Engineer: What is the target?

Analyst: It is a gamma-butyrobetaine hydroxylase-like N-terminal domain-containing protein from Roseobacteraceae, possibly just one domain of it. Every structure and binding outcome here is a model's prediction, with no experimental measurement behind it.

Engineer: The target sequence is MIDCLSATPDCRALIVEWKDGATSQLPAAMLRREARDAYSTRARIDHGEIKVADGLTITNLVQVGAAGVNVHFSDGHDRAVYPFVYLRELSDQYGNQLTTAAPQQRAG

The starting design, a 63-residue minibinder, is MSKREMRRMNREFIRELRKYFSKKYVDYAEDIIETMIDNPGFTEKDFMDVMKQQYEKLKAAQQ

A model of the two together, with the target as the first chain:
Amino acid sequence: MIDCLSATPDCRALIVEWKDGATSQLPAAMLRREARDAYSTRARIDHGEIKVADGLTITNLVQVGAAGVNVHFSDGHDRAVYPFVYLRELSDQYGNQLTTAAPQQRAG
Amino acid sequence: MSKREMRRMNREFIRELRKYFSKKYVDYAEDIIETMIDNPGFTEKDFMDVMKQQYEKLKAAQQ
Repeated sequence: MIDCLSATPDCRALIVEWKDGATSQLPAAMLRREARDAYSTRARIDHGEIKVADGLTITNLVQVGAAGVNVHFSDGHDRAVYPFVYLRELSDQYGNQLTTAAPQQRAG
Repeated sequence: MSKREMRRMNREFIRELRKYFSKKYVDYAEDIIETMIDNPGFTEKDFMDVMKQQYEKLKAAQQ
């Protein structure tokens, strides 16, 4: 499903190269907000949201079998796991935000 | 294999690991596997691969 996982040089985003030839760039802050590990789930229950530190970076990428990746963040959170199917869903949602944020309703 | 069966097998797997490996590393492995199980489309093969991977990582960390 995925050819390659890497981080941008500034470590502020995950780069996903899909076997179908697509490439996604997913901001670390967005990944942190959307993490579904048990600690992140509890935080959403307790506080309604995940509070993301300014300037959050990716500090490690650890492969989870053939189907996912564990991402470590500069805030010390090391439990975030993203099945590749979920990364594709996030990529579609984030890509839509980028394209639909264009000012077609204005001069565009 | 159903998600309920995967969770049961994972509980037994983690219980056995806790007899031999440090709590910190086993808790990390447990969290990784449980998050993957909760994903739609996580297959029995994926589950077996992840269990094997986590076991091998635990062995390497204890060396």

Where does it sit?

Analyst: It lies across the target's strands, over a nonpolar patch formed by V64, A67, V81 and P83. The target's polar N70, H72, D78 and R79 lie to one side. The binder meets this surface with its second and third helices and the loop between them.

Engineer: What does V50L do in the binder's third helix?

Analyst: The mutant scores far below the starting design. Valine rests against target V64, whereas with leucine the model cannot place the binder reliably. Leucine branches farther from the backbone and may fit this spot poorly.

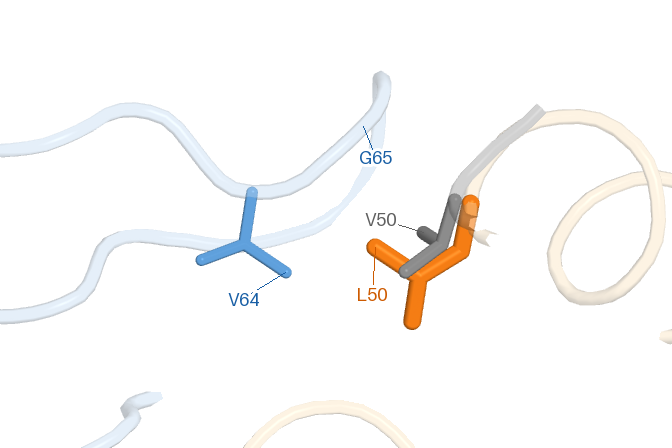
V50L beside target V64 and G65, with the old side chain gray, the new one orange and target residues blue. These views use one predicted model apiece and draw its polar contacts as dashes; a bond that most other predictions lack is treated as absent in the text.

Engineer: And N10L, in the first helix?

Analyst: The calculation favors it, making it the best design so far. Neither side chain keeps contact with the target, so the interface doesn't explain the gain. Leucine forms helices more readily than asparagine and may steady the binder's fold.

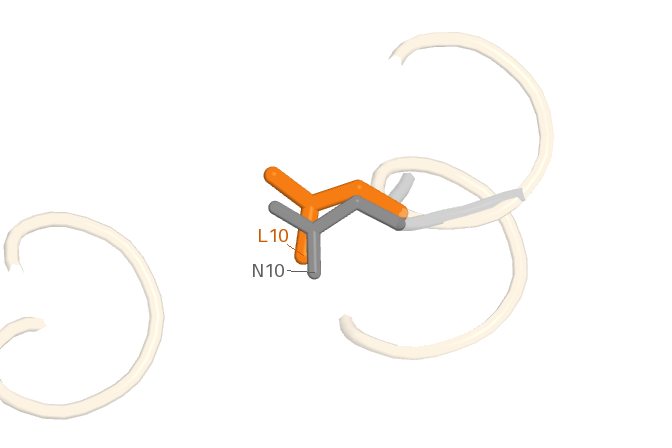
N10L, with no target residue near enough to draw.

Engineer: With N10L kept, how does Q53R fare?

Analyst: It scores below the best design so far. In the third helix, glutamine hydrogen-bonds to the backbone of target Q63 and G65 and leans on V64. Arginine only grazes G65, probably being too long to reproduce those bonds.

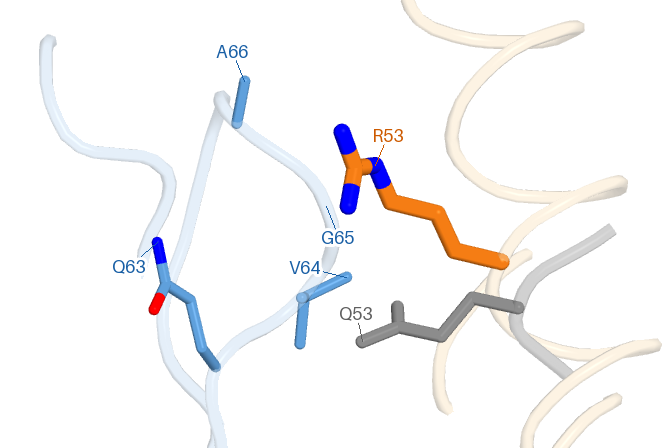
Q53R with target Q63, V64, G65 and A66.

Engineer: What about Y28T, in the second helix?

Analyst: This is expected to be a much weaker binder. Tyrosine hydrogen-bonds to target N70 and H72 while lying against D78 and R79. Threonine manages only a hydrogen bond to R79, and binder I32 loses touch with N70. The short side chain apparently cannot span the polar patch.

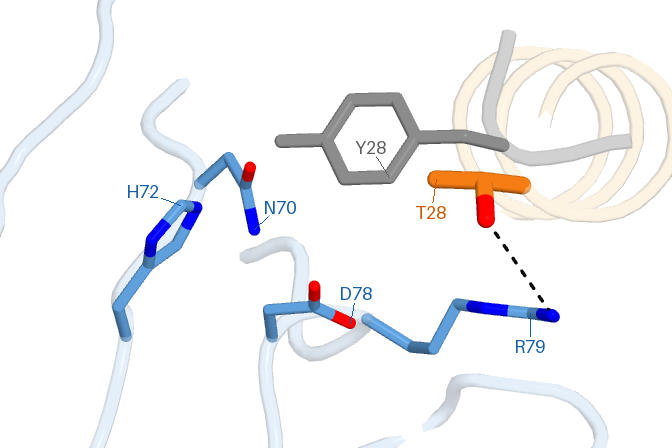
Y28T with target N70, H72, D78 and R79.

Engineer: How does M36N do, farther along that helix?

Analyst: It is far less likely to bind, by the model, which finds no dependable arrangement for the pair. Methionine spreads over target V64, A67, G68, V81 and P83. A shorter, polar asparagine is presumably a poor cover for that greasy surface.

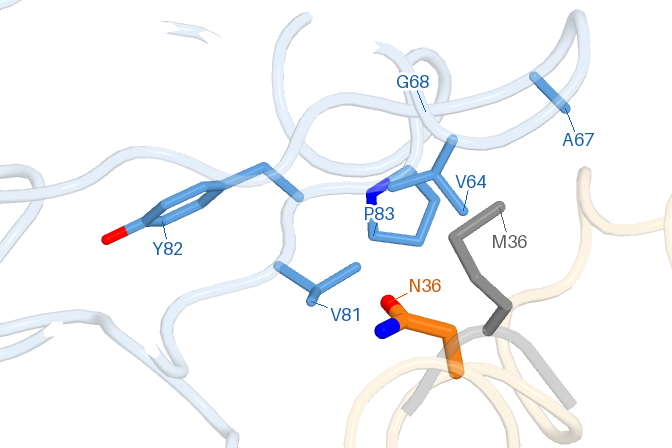
M36N laid onto the earlier design's pose, with target V64, A67, G68, V81 and P83.

Engineer: What happens with Q53L?

Analyst: The calculation strongly disfavors it. Leucine still touches target V64, but its side chain cannot hydrogen-bond to the backbone of Q63 and G65. Nonpolar contact alone seems a poor substitute for glutamine's amide.

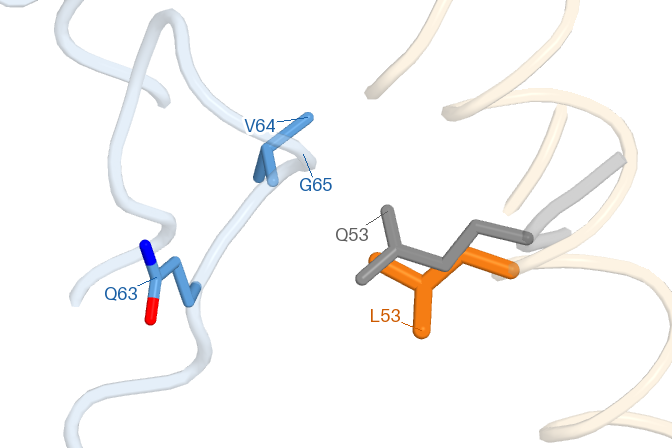
Q53L with target Q63, V64 and G65.

Engineer: And Y28R?

Analyst: It scores below the best design so far. Arginine keeps the hydrogen bonds to target N70 and H72, and adds a salt bridge and a backbone hydrogen bond with D78. However, it brings positive charge beside target R79, while binder D31 approaches the like-charged target D37 and binder I32 leaves N70. These costs may offset the new bonds.

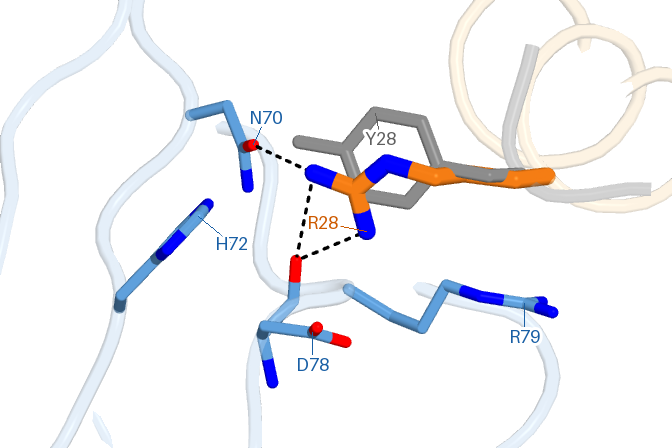
Y28R with target N70, H72, D78 and R79.

Engineer: What does D46E do in the third helix?

Analyst: It is expected to be a stronger binder and becomes the best design so far. Both acids merely brush target A67, and binder D31 regains a contact with target R79 seen in the starting design. That offers little explanation, though glutamate generally suits a helix better than aspartate.

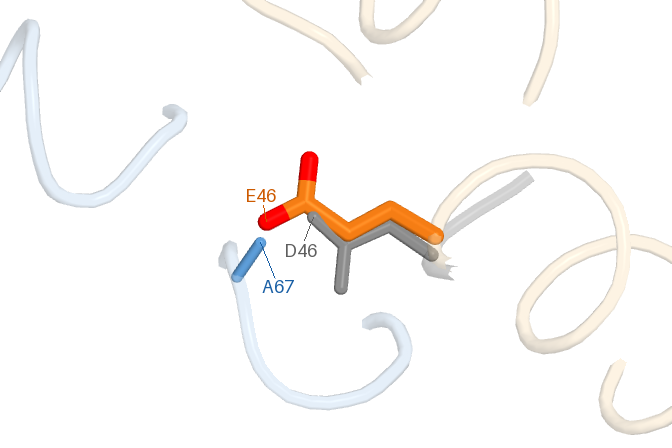
D46E beside target A67.

Engineer: Carrying N10L + D46E, how does Y28M compare?

Analyst: It scores far lower. Methionine preserves the contacts with target D78 and R79 but makes no hydrogen bonds to N70 or H72. Threonine loses the same bonds, which suggests that this position needs a polar tip as well as reach.

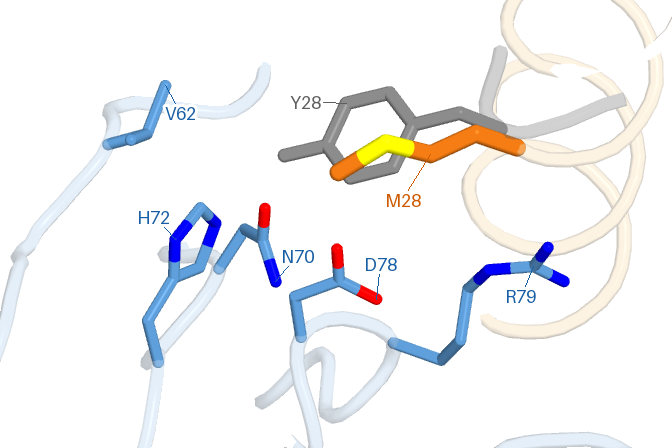
Y28M with target V62, N70, H72, D78 and R79.

Engineer: What about I32F, in the second helix?

Analyst: By the model, this mutant is much less likely to bind, and its placement becomes uncertain. Isoleucine nestles among target V64, N70 and V81. Phenylalanine is also nonpolar, but its rigid ring is probably too large for the space.

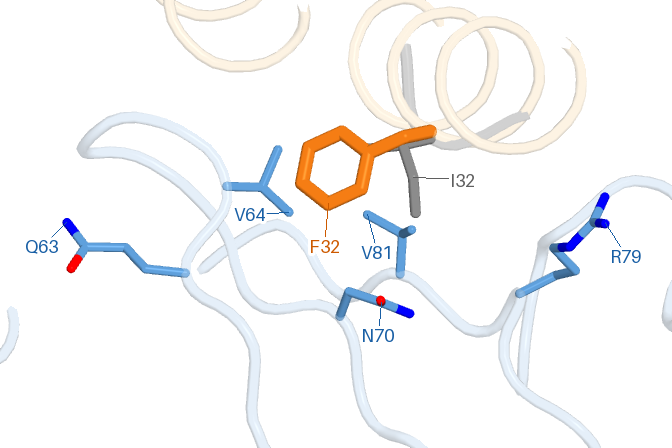
I32F laid onto the earlier design's pose, with target Q63, V64, N70, R79 and V81.

Engineer: And D31E next door?

Analyst: It is heavily disfavored by the calculation. Glutamate retains aspartate's salt bridge with target R79 and adds a hydrogen bond to the backbone of A38. Its extra length also puts it against target D37, so repulsion between the acids may outweigh the added bond.

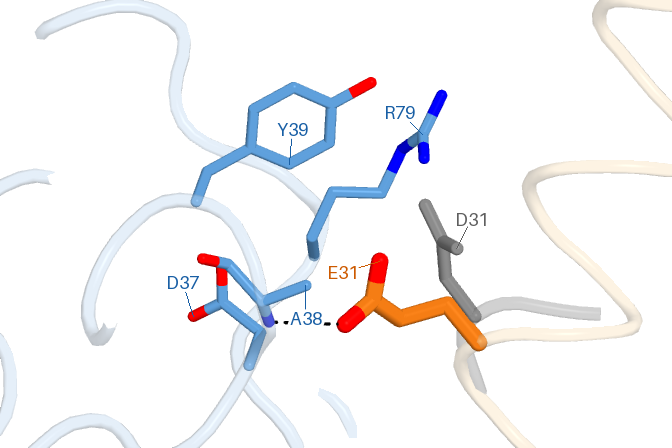
D31E with target D37, A38, Y39 and R79.

Engineer: How does Q53G fare?

Analyst: It is expected to be a weaker binder. Glycine has no lasting contact with the target and tends to loosen helices. Like arginine and leucine, it gives up the bonds to the target's Q63 and G65 backbone, although the contacts don't explain why leucine costs the most.

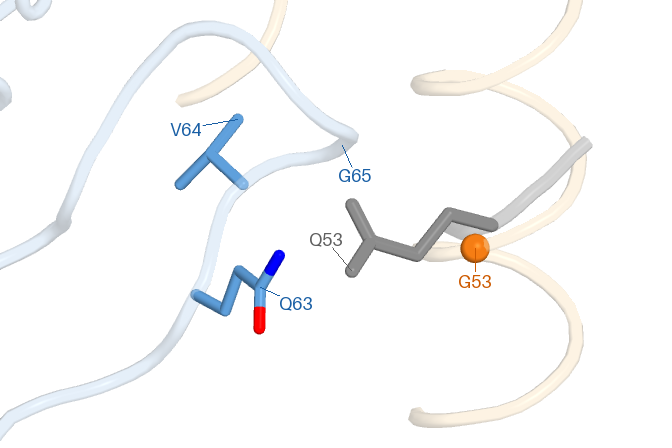
Q53G with target Q63, V64 and G65.

Engineer: What does V50I do?

Analyst: It scores about level with the best design so far, so valine stays. Isoleucine meets target V64 just as valine does. Both branch at the first side-chain carbon, unlike leucine, so shape seems to matter more here than one extra carbon.

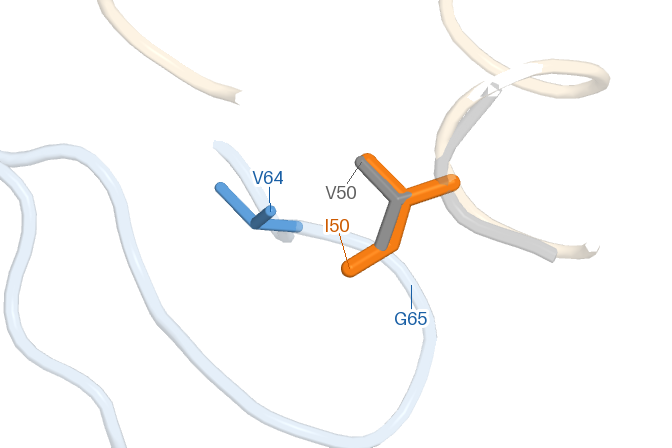
V50I beside target V64 and G65.

Engineer: What about N39G, in the loop after the second helix?

Analyst: It scores above the best design so far and takes its place. Asparagine lies against target P83, which glycine hardly reaches. In exchange, binder P40 gains contact with target V85 and Y86, and binder F42 with target A67. Glycine's small size and backbone freedom plausibly let the loop settle closer.

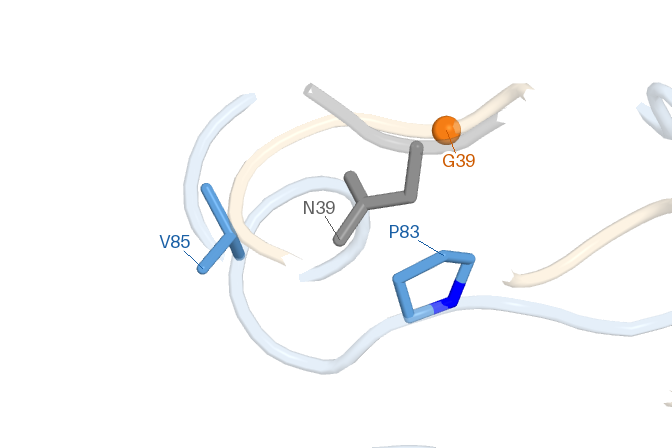
N39G with target P83 and V85.

Engineer: Building on N10L + N39G + D46E, what does E46R do?

Analyst: The calculation disfavors it sharply and gives no trustworthy complex. Glutamate now sits against target A67, and arginine brings both more bulk and the opposite charge. Either could disturb the fit or the binder's fold, but the contacts cannot say which.

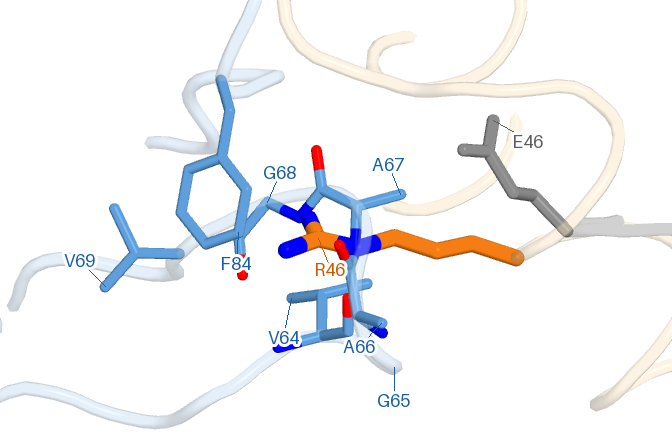
E46R laid onto the earlier design's pose, with target residues including V64, A67, G68 and F84.

Engineer: And P40D, in the loop?

Analyst: This is expected to be a far weaker binder. Proline's ring rests on target V85 and Y86, while aspartate only skims P83. Binder D31 picks up target Y39, but binder M36 loses target A67, G68 and V81. Proline likely supplies nonpolar contact and also holds the loop in a shape that keeps M36 seated.

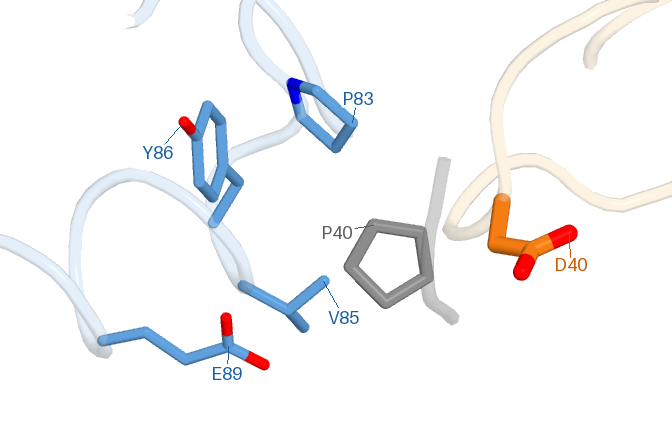
P40D with target P83, V85, Y86 and E89.

Engineer: How does F42V do in the same loop?

Analyst: The model rates it less likely to bind. Phenylalanine reaches target A67, whereas valine touches P83 instead. Binder I32 also loses target N70, and binder D31 comes against target D37. The smaller side chain may let the binder shift.

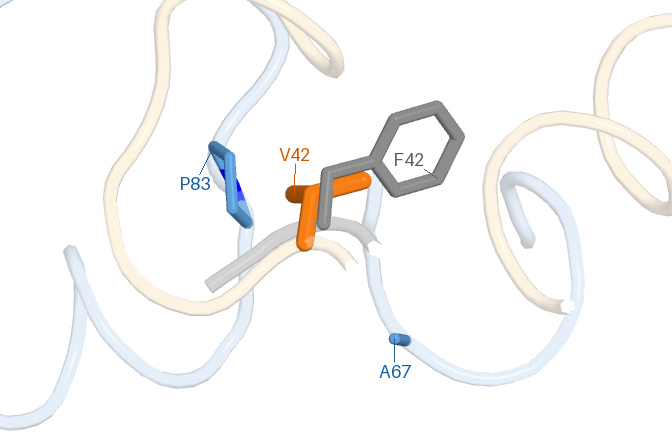
F42V with target A67 and P83.

Engineer: What happens with K57Y, in the third helix?

Analyst: It scores far below the best design so far, with no reliable placement on the target. Lysine only fringes target V62 and Q63, so lost contacts hardly explain the drop. A stiff ring may crowd an edge that accommodates a flexible chain.

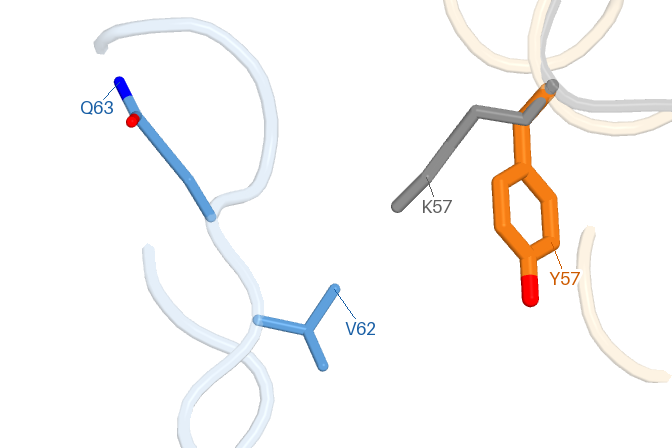
K57Y laid onto the earlier design's pose, with target V62 and Q63.

Engineer: What does Y28R do now that D46E and N39G are present?

Analyst: It scores about the same as the best design so far, so tyrosine stays. Arginine again hydrogen-bonds to target N70 and H72 and forms a salt bridge with D78, while sitting near the positive R79. The contacts don't show why the earlier penalty disappears, but a mutation's effect can depend on the rest of the binder.

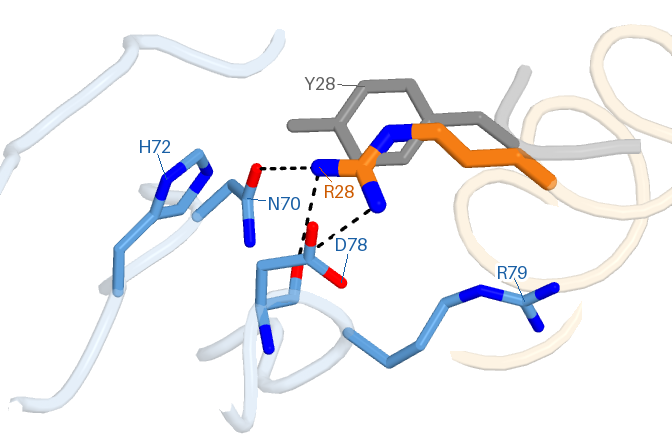
Y28R with target N70, H72, D78 and R79.

Engineer: Which design comes out best overall?

Analyst: The one carrying N10L + N39G + D46E, which scores far above the start and has a confidently predicted interface. Its sequence is MSKREMRRMLREFIRELRKYFSKKYVDYAEDIIETMIDGPGFTEKEFMDVMKQQYEKLKAAQQ

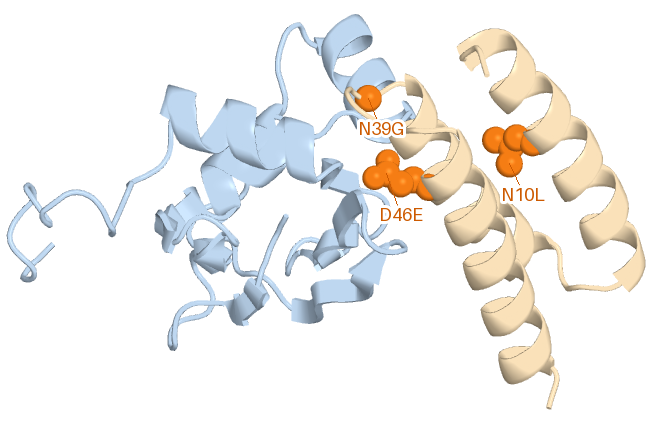
The final complex, with the target pale blue, the binder pale orange and side chains that differ from the start as orange spheres.

Engineer: So what does this target want from a binder?

Analyst: The predictions favor closely fitted nonpolar side chains over the target's V64, A67, V81 and P83 patch: isoleucine at binder position 32, methionine at 36, and valine or isoleucine at 50. In the binder's loop, they favor glycine at 39, with P40 against target V85 and Y86 and F42 against target A67.

Around that core, they favor precise polar partners. Binder position 28 needs a long side chain that hydrogen-bonds to target N70 and H72, with tyrosine the most consistent choice. Aspartate at 31 pairs with target R79, and glutamine at 53 bonds to the target backbone at Q63 and G65. Leucine at 10 and glutamate at 46 also help, perhaps by steadying the binder's helices.

The calculation disfavors rings at binder positions 32 and 57, leucine at 50, arginine at 46, a smaller side chain at 42, and short polar replacements at 36 or 40. It also argues against giving up the hydrogen bonds at 28 and 53, or lengthening the acid at 31 toward target D37.